# Designing an antibody Fv against a SMODS-associated protein

The target is the SMODS-associated and fused to various effectors domain-containing protein from unclassified Caudoviricetes.

Target sequence: MTQTPPTVYVVQENPRINYTPAEKFGIVKFLTADEYSPSQHSIRNKRILEDVIRGLANFDPDRDYIVLSGNPIVMSFAFSLVLQRKGYLKALWYQSMDRDYVEVSFNPRTVLDLAD

Starting Fv, numbered sequentially along each chain: VH: EVKLHQSGAELVNPGASVKISCKAPGYSFTVYAMEWVKQRPGHGLEWIGEIIHGWDYRNYNEKFKDKATFTADTSSNTAYMQLSSLTSDDSAVYYCAKLELLYWGQGTTVTVSS VL: DIELTQSPSSMYASLGERVTITCKASQDVKYSVNWFQQKPGKSPKTLIYHARYLADGVPSRFSGSGSGQDYSLIISSLEFEDMGIYYCLQGFYRPATFGGGTKLELK

The predicted pose of the binder on its target:
Amino acid sequence: MTQTPPTVYVVQENPRINYTPAEKFGIVKFLTADEYSPSQHSIRNKRILEDVIRGLANFDPDRDYIVLSGNPIVMSFAFSLVLQRKGYLKALWYQSMDRDYVEVSFNPRTVLDLAD
Amino acid sequence: EVKLHQSGAELVNPGASVKISCKAPGYSFTVYAMEWVKQRPGHGLEWIGEIIHGWDYRNYNEKFKDKATFTADTSSNTAYMQLSSLTSDDSAVYYCAKLELLYWGQGTTVTVSS
Amino acid sequence: DIELTQSPSSMYASLGERVTITCKASQDVKYSVNWFQQKPGKSPKTLIYHARYLADGVPSRFSGSGSGQDYSLIISSLEFEDMGIYYCLQGFYRPATFGGGTKLELK
Repeated sequence: MTQTPPTVYVVQENPRINYTPAEKFGIVKFLTADEYSPSQHSIRNKRILEDVIRGLANFDPDRDYIVLSGNPIVMSFAFSLVLQRKGYLKALWYQSMDRDYVEVSFNPRTVLDLAD
Repeated sequence: EVKLHQSGAELVNPGASVKISCKAPGYSFTVYAMEWVKQRPGHGLEWIGEIIHGWDYRNYNEKFKDKATFTADTSSNTAYMQLSSLTSDDSAVYYCAKLELLYWGQGTTVTVSS
Repeated sequence: DIELTQSPSSMYASLGERVTITCKASQDVKYSVNWFQQKPGKSPKTLIYHARYLADGVPSRFSGSGSGQDYSLIISSLEFEDMGIYYCLQGFYRPATFGGGTKLELK
């Protein structure tokens, strides 16, 4: 099986963000160009969620990252899909002061295993 | 090394159906996408659609929605595309591909005779 | 559907020459452009994915560049085995779409 390089998924692009600093973590890939609106355009919102499904179909939680960017509902959906794989993920959070990304790990299983 | 192995060439009558297989050892299409592409001599390439079997997700190009049907058998790690109501316009080479068209199968030639 | 206009549709080039093939998309495709080569009777062979990344086993004389709507495939020094048809494709929008191809022939 051929191994893909690490990929940095930008679920929803924020046009004010420079994603170039994230390239040190892997190939930067955008999933959807449209903006989610819970109060409008149900067909467009469905297409956005389908874009996320298709875009994350090849996500590997041991290798890949998700950038914390865009609408919180779309991000929550993306996290839900990814966490179904192994129950953890790595995210990248842009720090405007540093103009760089920091890694944030989400692993509730590790927290639960430490309990008691 | 990714290896996609497709079933062999088909010579079929107009109006019949054909089912093309694509084996992907070590590639789990329970979670990963498989894509299908048509190439006619001198007409370029056309994306037919994609399947993510484990998420019960299928997305067909509108042009092929009434022509192609995607299925999969996870126990044999095999994806299938069935083409129905064949006409001469369906004579082409058909490819499976994965990882957003990064890796391609060897192709399956379908010839619709009269 | 996203149109990809590939230029030129055919070209003649000499061994050792620098070759550039362009692909213009009808909208911004967010770097989701692959380039592949196809020889007669053969399946497509991906050269470049995600606009600029070299696929495994592809010679370093191949490179890709571009952003937004405009992408290029570059062969820095043409070799005899580089003859064939070259295609671009975009995968950001569904359906995925392909350029019309560029036939590269030895001069």

Every structure and every effect on binding described here comes from computation, not from experiment.

## Heavy CDR1 and light CDR3

Heavy F29S replaces a phenylalanine that has no steady contact with the target. Is it an upgrade or a downgrade? A predicted upgrade, and it becomes the template, the best design so far, on which we build. The serine makes no steady contact either. Heavy Y32 gains contact with target R85, while heavy E50 loses its salt bridge to target R54, so the contacts do not clearly explain the gain.

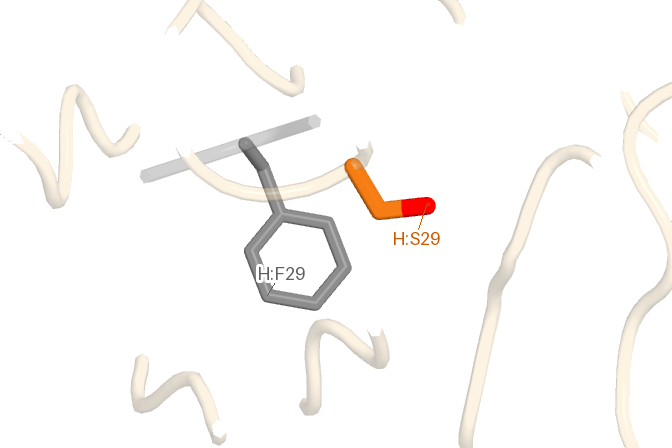
Heavy F29S, with the old side chain gray and the new one orange; target residues, blue in close-ups, are too distant to appear here. Throughout, dashed lines are the polar contacts of just the one model drawn; the text counts only contacts that most of the models share.

Light F92L replaces a ring lying against target F30, L31, T32 and A33. Does it raise binding? No, it lowers predicted binding, and the template stays. Leucine holds none of those contacts, and some packing elsewhere disappears. This stretch probably needs the ring's breadth and reach.

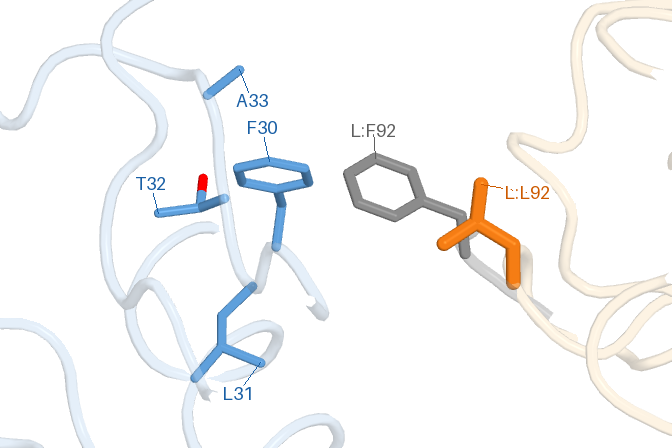
Light F92L beside target F30, L31, T32 and A33.

## Around target R54 and K29

Take heavy A33L + I52V + E100D. The alanine's backbone hydrogen-bonds to target N58, the isoleucine touches target I53 and A57, and the glutamate pairs with target K29. Should we expect improvement? Yes, improvement is expected, and all three changes enter the template. Heavy L33 rests on target R54, heavy V52 keeps target A57, and heavy D100 keeps the salt bridge. Heavy E50 also pairs with target R54 again. Better enclosure of that arginine may help, though no single change can claim the credit.

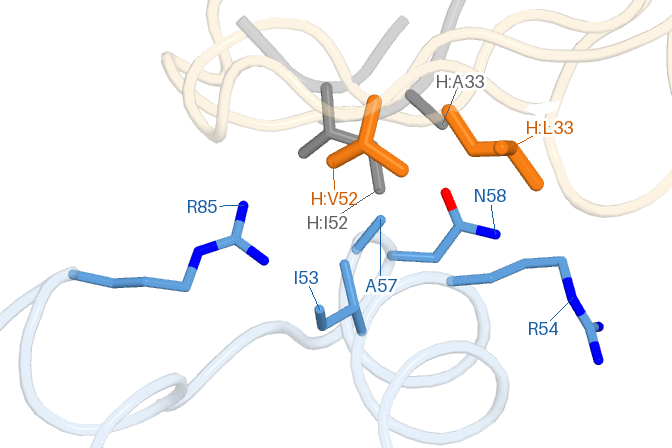
Heavy I52V + A33L with target I53, R54, A57, N58 and R85.

Now combine heavy S28T + L99N with light S32E + G91N. Neither serine has a steady contact, the leucine touches target N58, and the glycine grazes target R54. Is binding enhanced? Yes, predicted binding is enhanced, and this becomes the template. Light E32 now lies against target K29, while the other new residues touch little or nothing. Target R54 gains salt bridges from heavy E35 and D100, plus packing from heavy V52, suggesting a partly indirect benefit.

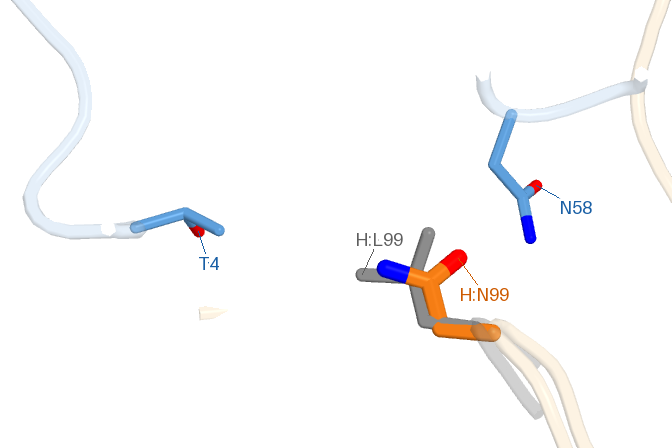
Heavy L99N with target T4 and N58.

Heavy E50L joins light R52W + Y53E. The old residues, respectively, pair with target R54, pair with target E23 and cover target I27. Which binds more tightly, this design or the template? The template, by a wide predicted margin. The design cannot be placed reliably on the target, so its contacts are unknown. Removing the partners of oppositely charged target residues is a plausible cause.

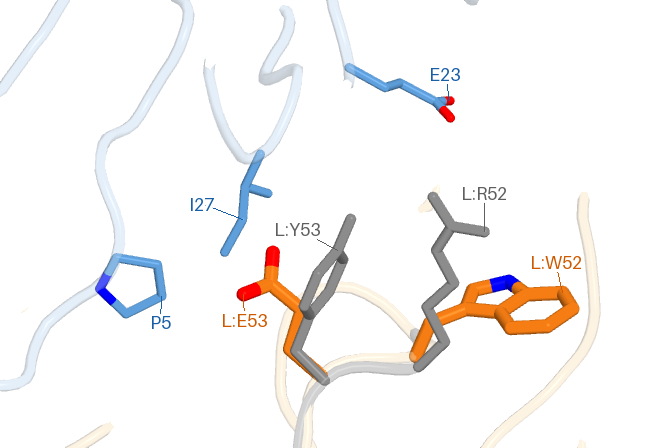
Light Y53E + R52W, laid onto the template's pose, with target P5, E23 and I27.

Consider heavy Y32F with light E32Y + R94K. The tyrosine grazes target A57 and N58, and the glutamate touches target K29. The arginine pairs with target D51 while lying against the like-charged target R54. Upgrade or downgrade? A large predicted downgrade. Light Y32 keeps target K29 and adds a hydrogen bond to the backbone of target F30, but light K94 misses target D51. Heavy E35 and D100 also lose their bridges to target R54. The lost charge pairs probably outweigh the new bond.

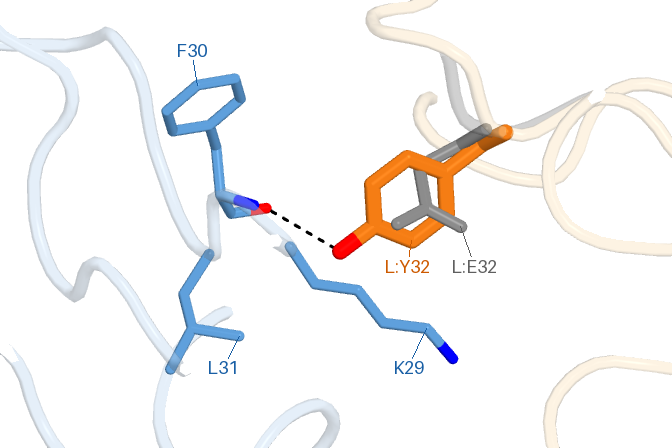
Light E32Y with target K29, F30 and L31.

## The target's strand and helices

In light K30Y + Y49A + H50F + Y53F, the outgoing lysine pairs with target E13 and both outgoing tyrosines touch target I27. The histidine touches target I27 and K29 and hydrogen-bonds to the backbone of target V28. Does this set raise binding? It doesn't; computed binding falls. The new rings all find packing, but the backbone bond and the salt bridges to target E13 and E23 vanish. Added nonpolar contact seems a poor substitute for those polar links.

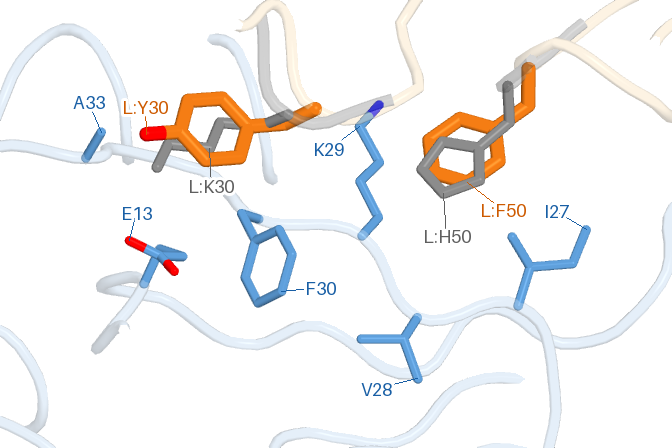
Light H50F + K30Y with target E13, I27, V28, K29, F30 and A33.

Next come heavy L33K + W55I and light Y53F + F92M. The leucine touches target R54, and the tryptophan spans target I53, L56, A57 and L81. The tyrosine covers target I27, and the phenylalanine target F30 through A33. Should the binder improve? No, expect a steep decline. Heavy I55 reaches only target I53, and light M92 leaves the ring's patch bare. Despite new backbone hydrogen bonds, target R54 loses its bridges to heavy E35 and D100. Reduced hydrophobic cover and an added positive charge near that arginine may both contribute.

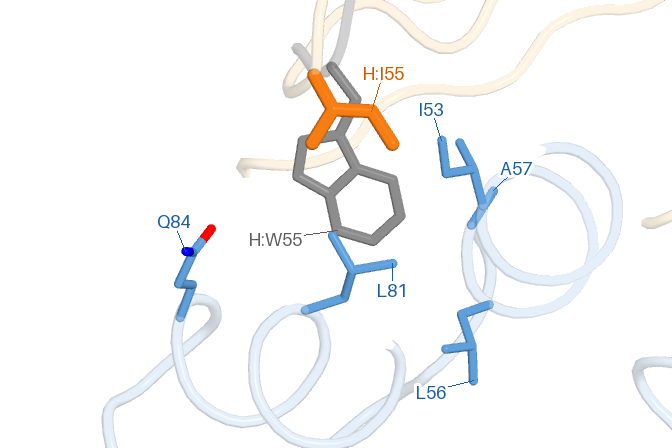
Heavy W55I with target I53, L56, A57, L81 and Q84.

Light H50V changes only the histidine that touches target I27 and K29 and bonds to the backbone of target V28. Is binding enhanced? No, it is predicted to diminish. Valine keeps the packing, but its side chain cannot hydrogen-bond, and light E32 slips off target K29. Phenylalanine here also lacks the bond, which suggests that the strand's backbone favors a polar partner.

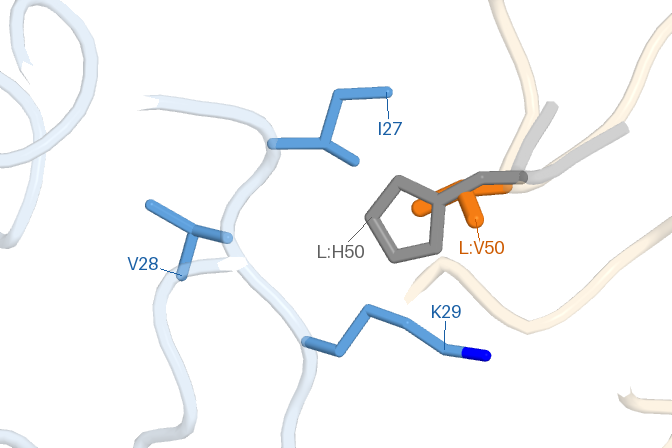
Light H50V with target I27, V28 and K29.

Heavy D100E lengthens the acid that bridges target K29 and R54. Which binds more tightly, this design or the template? Neither; they look equivalent in prediction, so aspartate stays. Glutamate keeps both bridges, while light N91 gains a hydrogen bond to target R54 and light E32 loses target K29. Charge appears to matter more than length here.

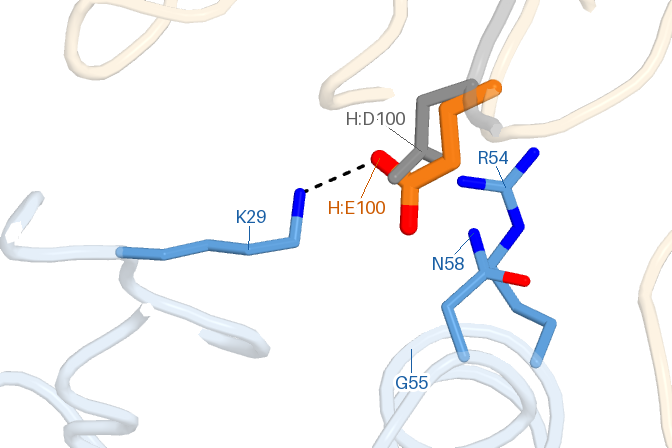
Heavy D100E with target K29, R54, G55 and N58.

Now pair heavy Y32F with light K30Y + Y31G + N91S. Heavy Y32 brushes target A57 and N58, and light K30 pairs with target E13. Light Y31 leans on target F30, and light N91 grazes target R54. Upgrade or downgrade? A modelled downgrade. Light Y30 touches target E13, F30 and A33 but forms no salt bridge, and the other new residues make no lasting contact. The heavy chain's hold on target R54 also loosens, so the cost may be spread across several sites.

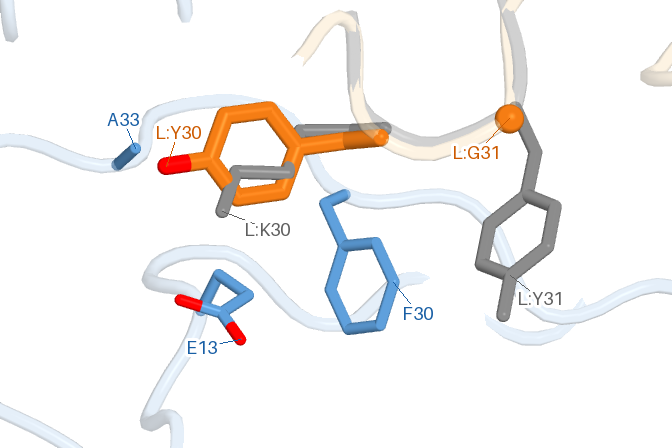
Light K30Y + Y31G with target E13, F30 and A33.

Heavy Y32N + L33V + Y57T comes with light R94F. Heavy Y32 skims target A57 and N58, and the other three old residues all flank target R54. Heavy Y57 also covers target E50 and I53, while light R94 pairs with target D51. Should we expect improvement? No, expect a large decline. No reliable bound arrangement emerges, so we can only suspect that too much support around target R54 is removed.

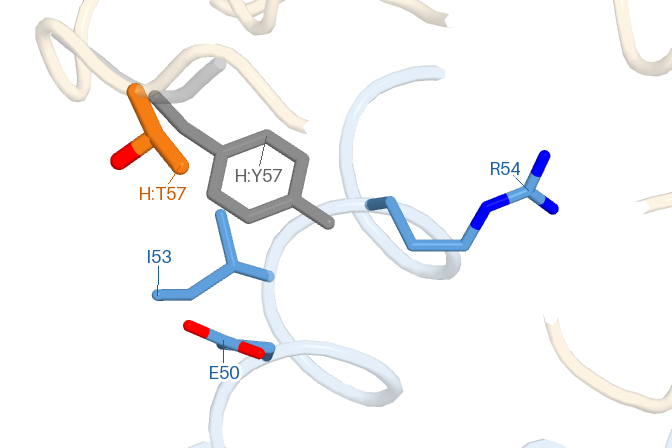
Heavy Y57T, laid onto the template's pose, with target E50, I53 and R54.

## Around light CDR2 and heavy CDR3

Try heavy Y57Q + D100N with light Y53I. Heavy Y57 lies along target E50, I53 and R54, heavy D100 bridges target K29 and R54, and light Y53 touches target I27. Is binding enhanced? No, predicted binding is greatly diminished. The placement is too uncertain to read contacts from. Neutral asparagine cannot form the salt bridges, which may matter, but so may the loss of either ring.

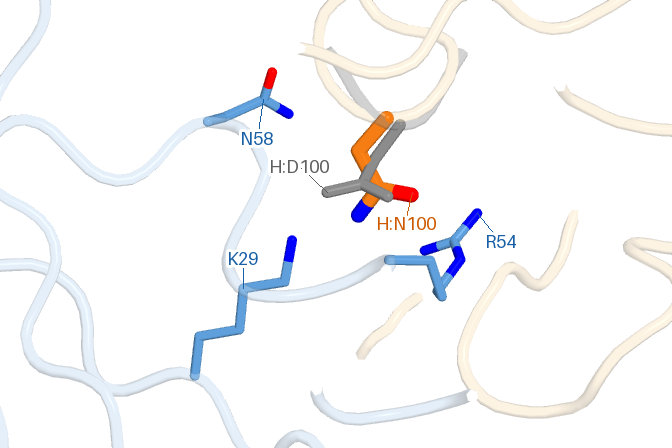
Heavy D100N, laid onto the template's pose, with target K29, R54 and N58.

Light Y53E alone puts an acid in place of the ring on target I27. Which binds more tightly, this design or the template? The template is predicted to. Glutamate still touches target I27, but light R52 loses its bridge to target E23, and light R94 its bridge to target D51. An acid probably suits the hydrophobic isoleucine poorly and may distract the neighboring light R52.

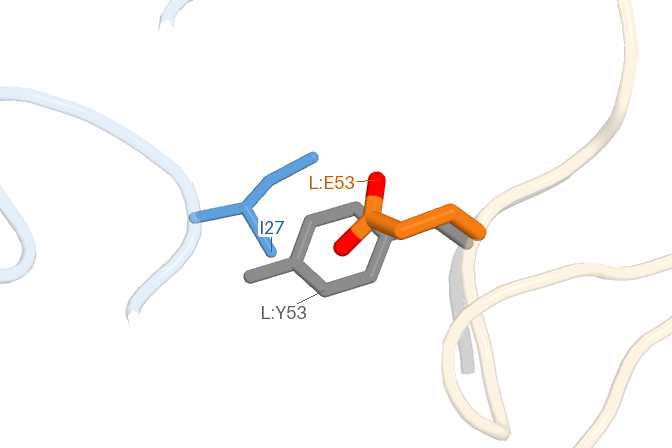
Light Y53E with target I27.

Light Y49I replaces a framework tyrosine that also rests on target I27. Upgrade or downgrade? Neither; the prediction is a sideways move, and tyrosine stays. Isoleucine only grazes target I27, and light F92 loses target L31. Those contacts seem to contribute little.

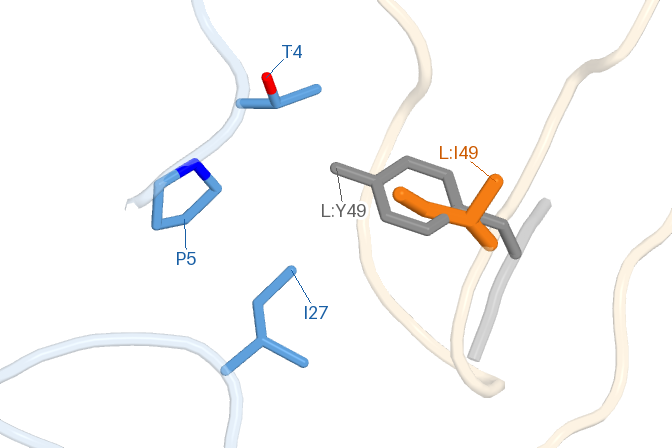
Light Y49I with target T4, P5 and I27.

Heavy N99G removes the side chain of a residue that only brushes target N58. Does it raise binding? It doesn't; computed binding is flat, and the template stays. Glycine makes a similarly faint contact, suggesting that the asparagine does little at the interface.

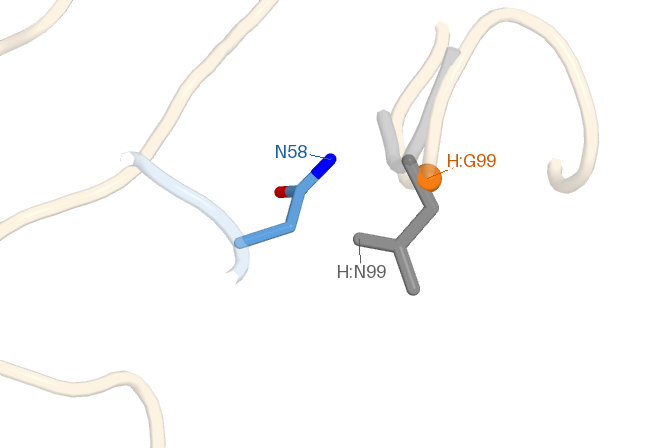
Heavy N99G with target N58.

## The whole interface

The best design carries heavy S28T + F29S + A33L + I52V + L99N + E100D and light S32E + G91N. Its interface is confidently modelled, and its predicted binding is far better than that of the starting Fv.

Its sequence: VH: EVKLHQSGAELVNPGASVKISCKAPGYTSTVYLMEWVKQRPGHGLEWIGEIVHGWDYRNYNEKFKDKATFTADTSSNTAYMQLSSLTSDDSAVYYCAKNDLLYWGQGTTVTVSS VL: DIELTQSPSSMYASLGERVTITCKASQDVKYEVNWFQQKPGKSPKTLIYHARYLADGVPSRFSGSGSGQDYSLIISSLEFEDMGIYYCLQNFYRPATFGGGTKLELK

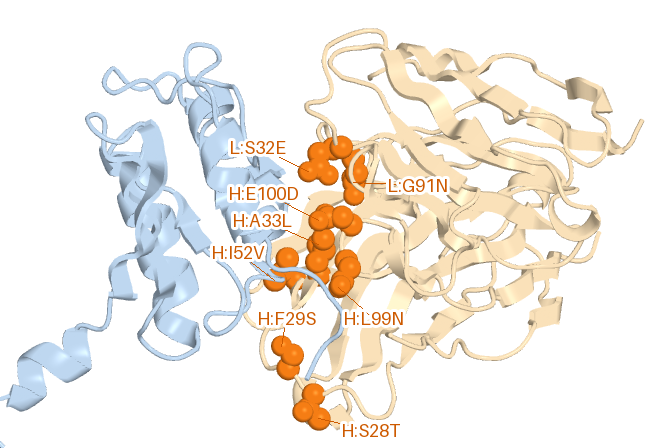
The final complex, with the target pale blue, the binder pale orange and side chains that differ from the start as orange spheres.

So what does this target want? The predictions favor acids around its R54 and K29. Heavy E35, E50 and D100 pair with the arginine, and heavy position 100 also reaches the lysine, as either aspartate or glutamate. Heavy L33, V52 and Y57 add packing around target R54, and the broad ring of heavy W55 covers the hydrophobic helical patch. Basic light K30, R52 and R94 meet target E13, E23 and D51. Most of this rests on combined changes, so individual contributions remain uncertain.

Single changes give firmer guidance. The predictions favor an aromatic ring at light 92, a hydrogen-bonding side chain at light 50, tyrosine over an acid at light 53, and serine over phenylalanine at heavy 29. Light 49 and heavy 99 appear more tolerant. The moves to avoid, on these predictions, are shrinking the broadly packed rings, trading polar links for nonpolar contact, and disturbing the acids around target R54.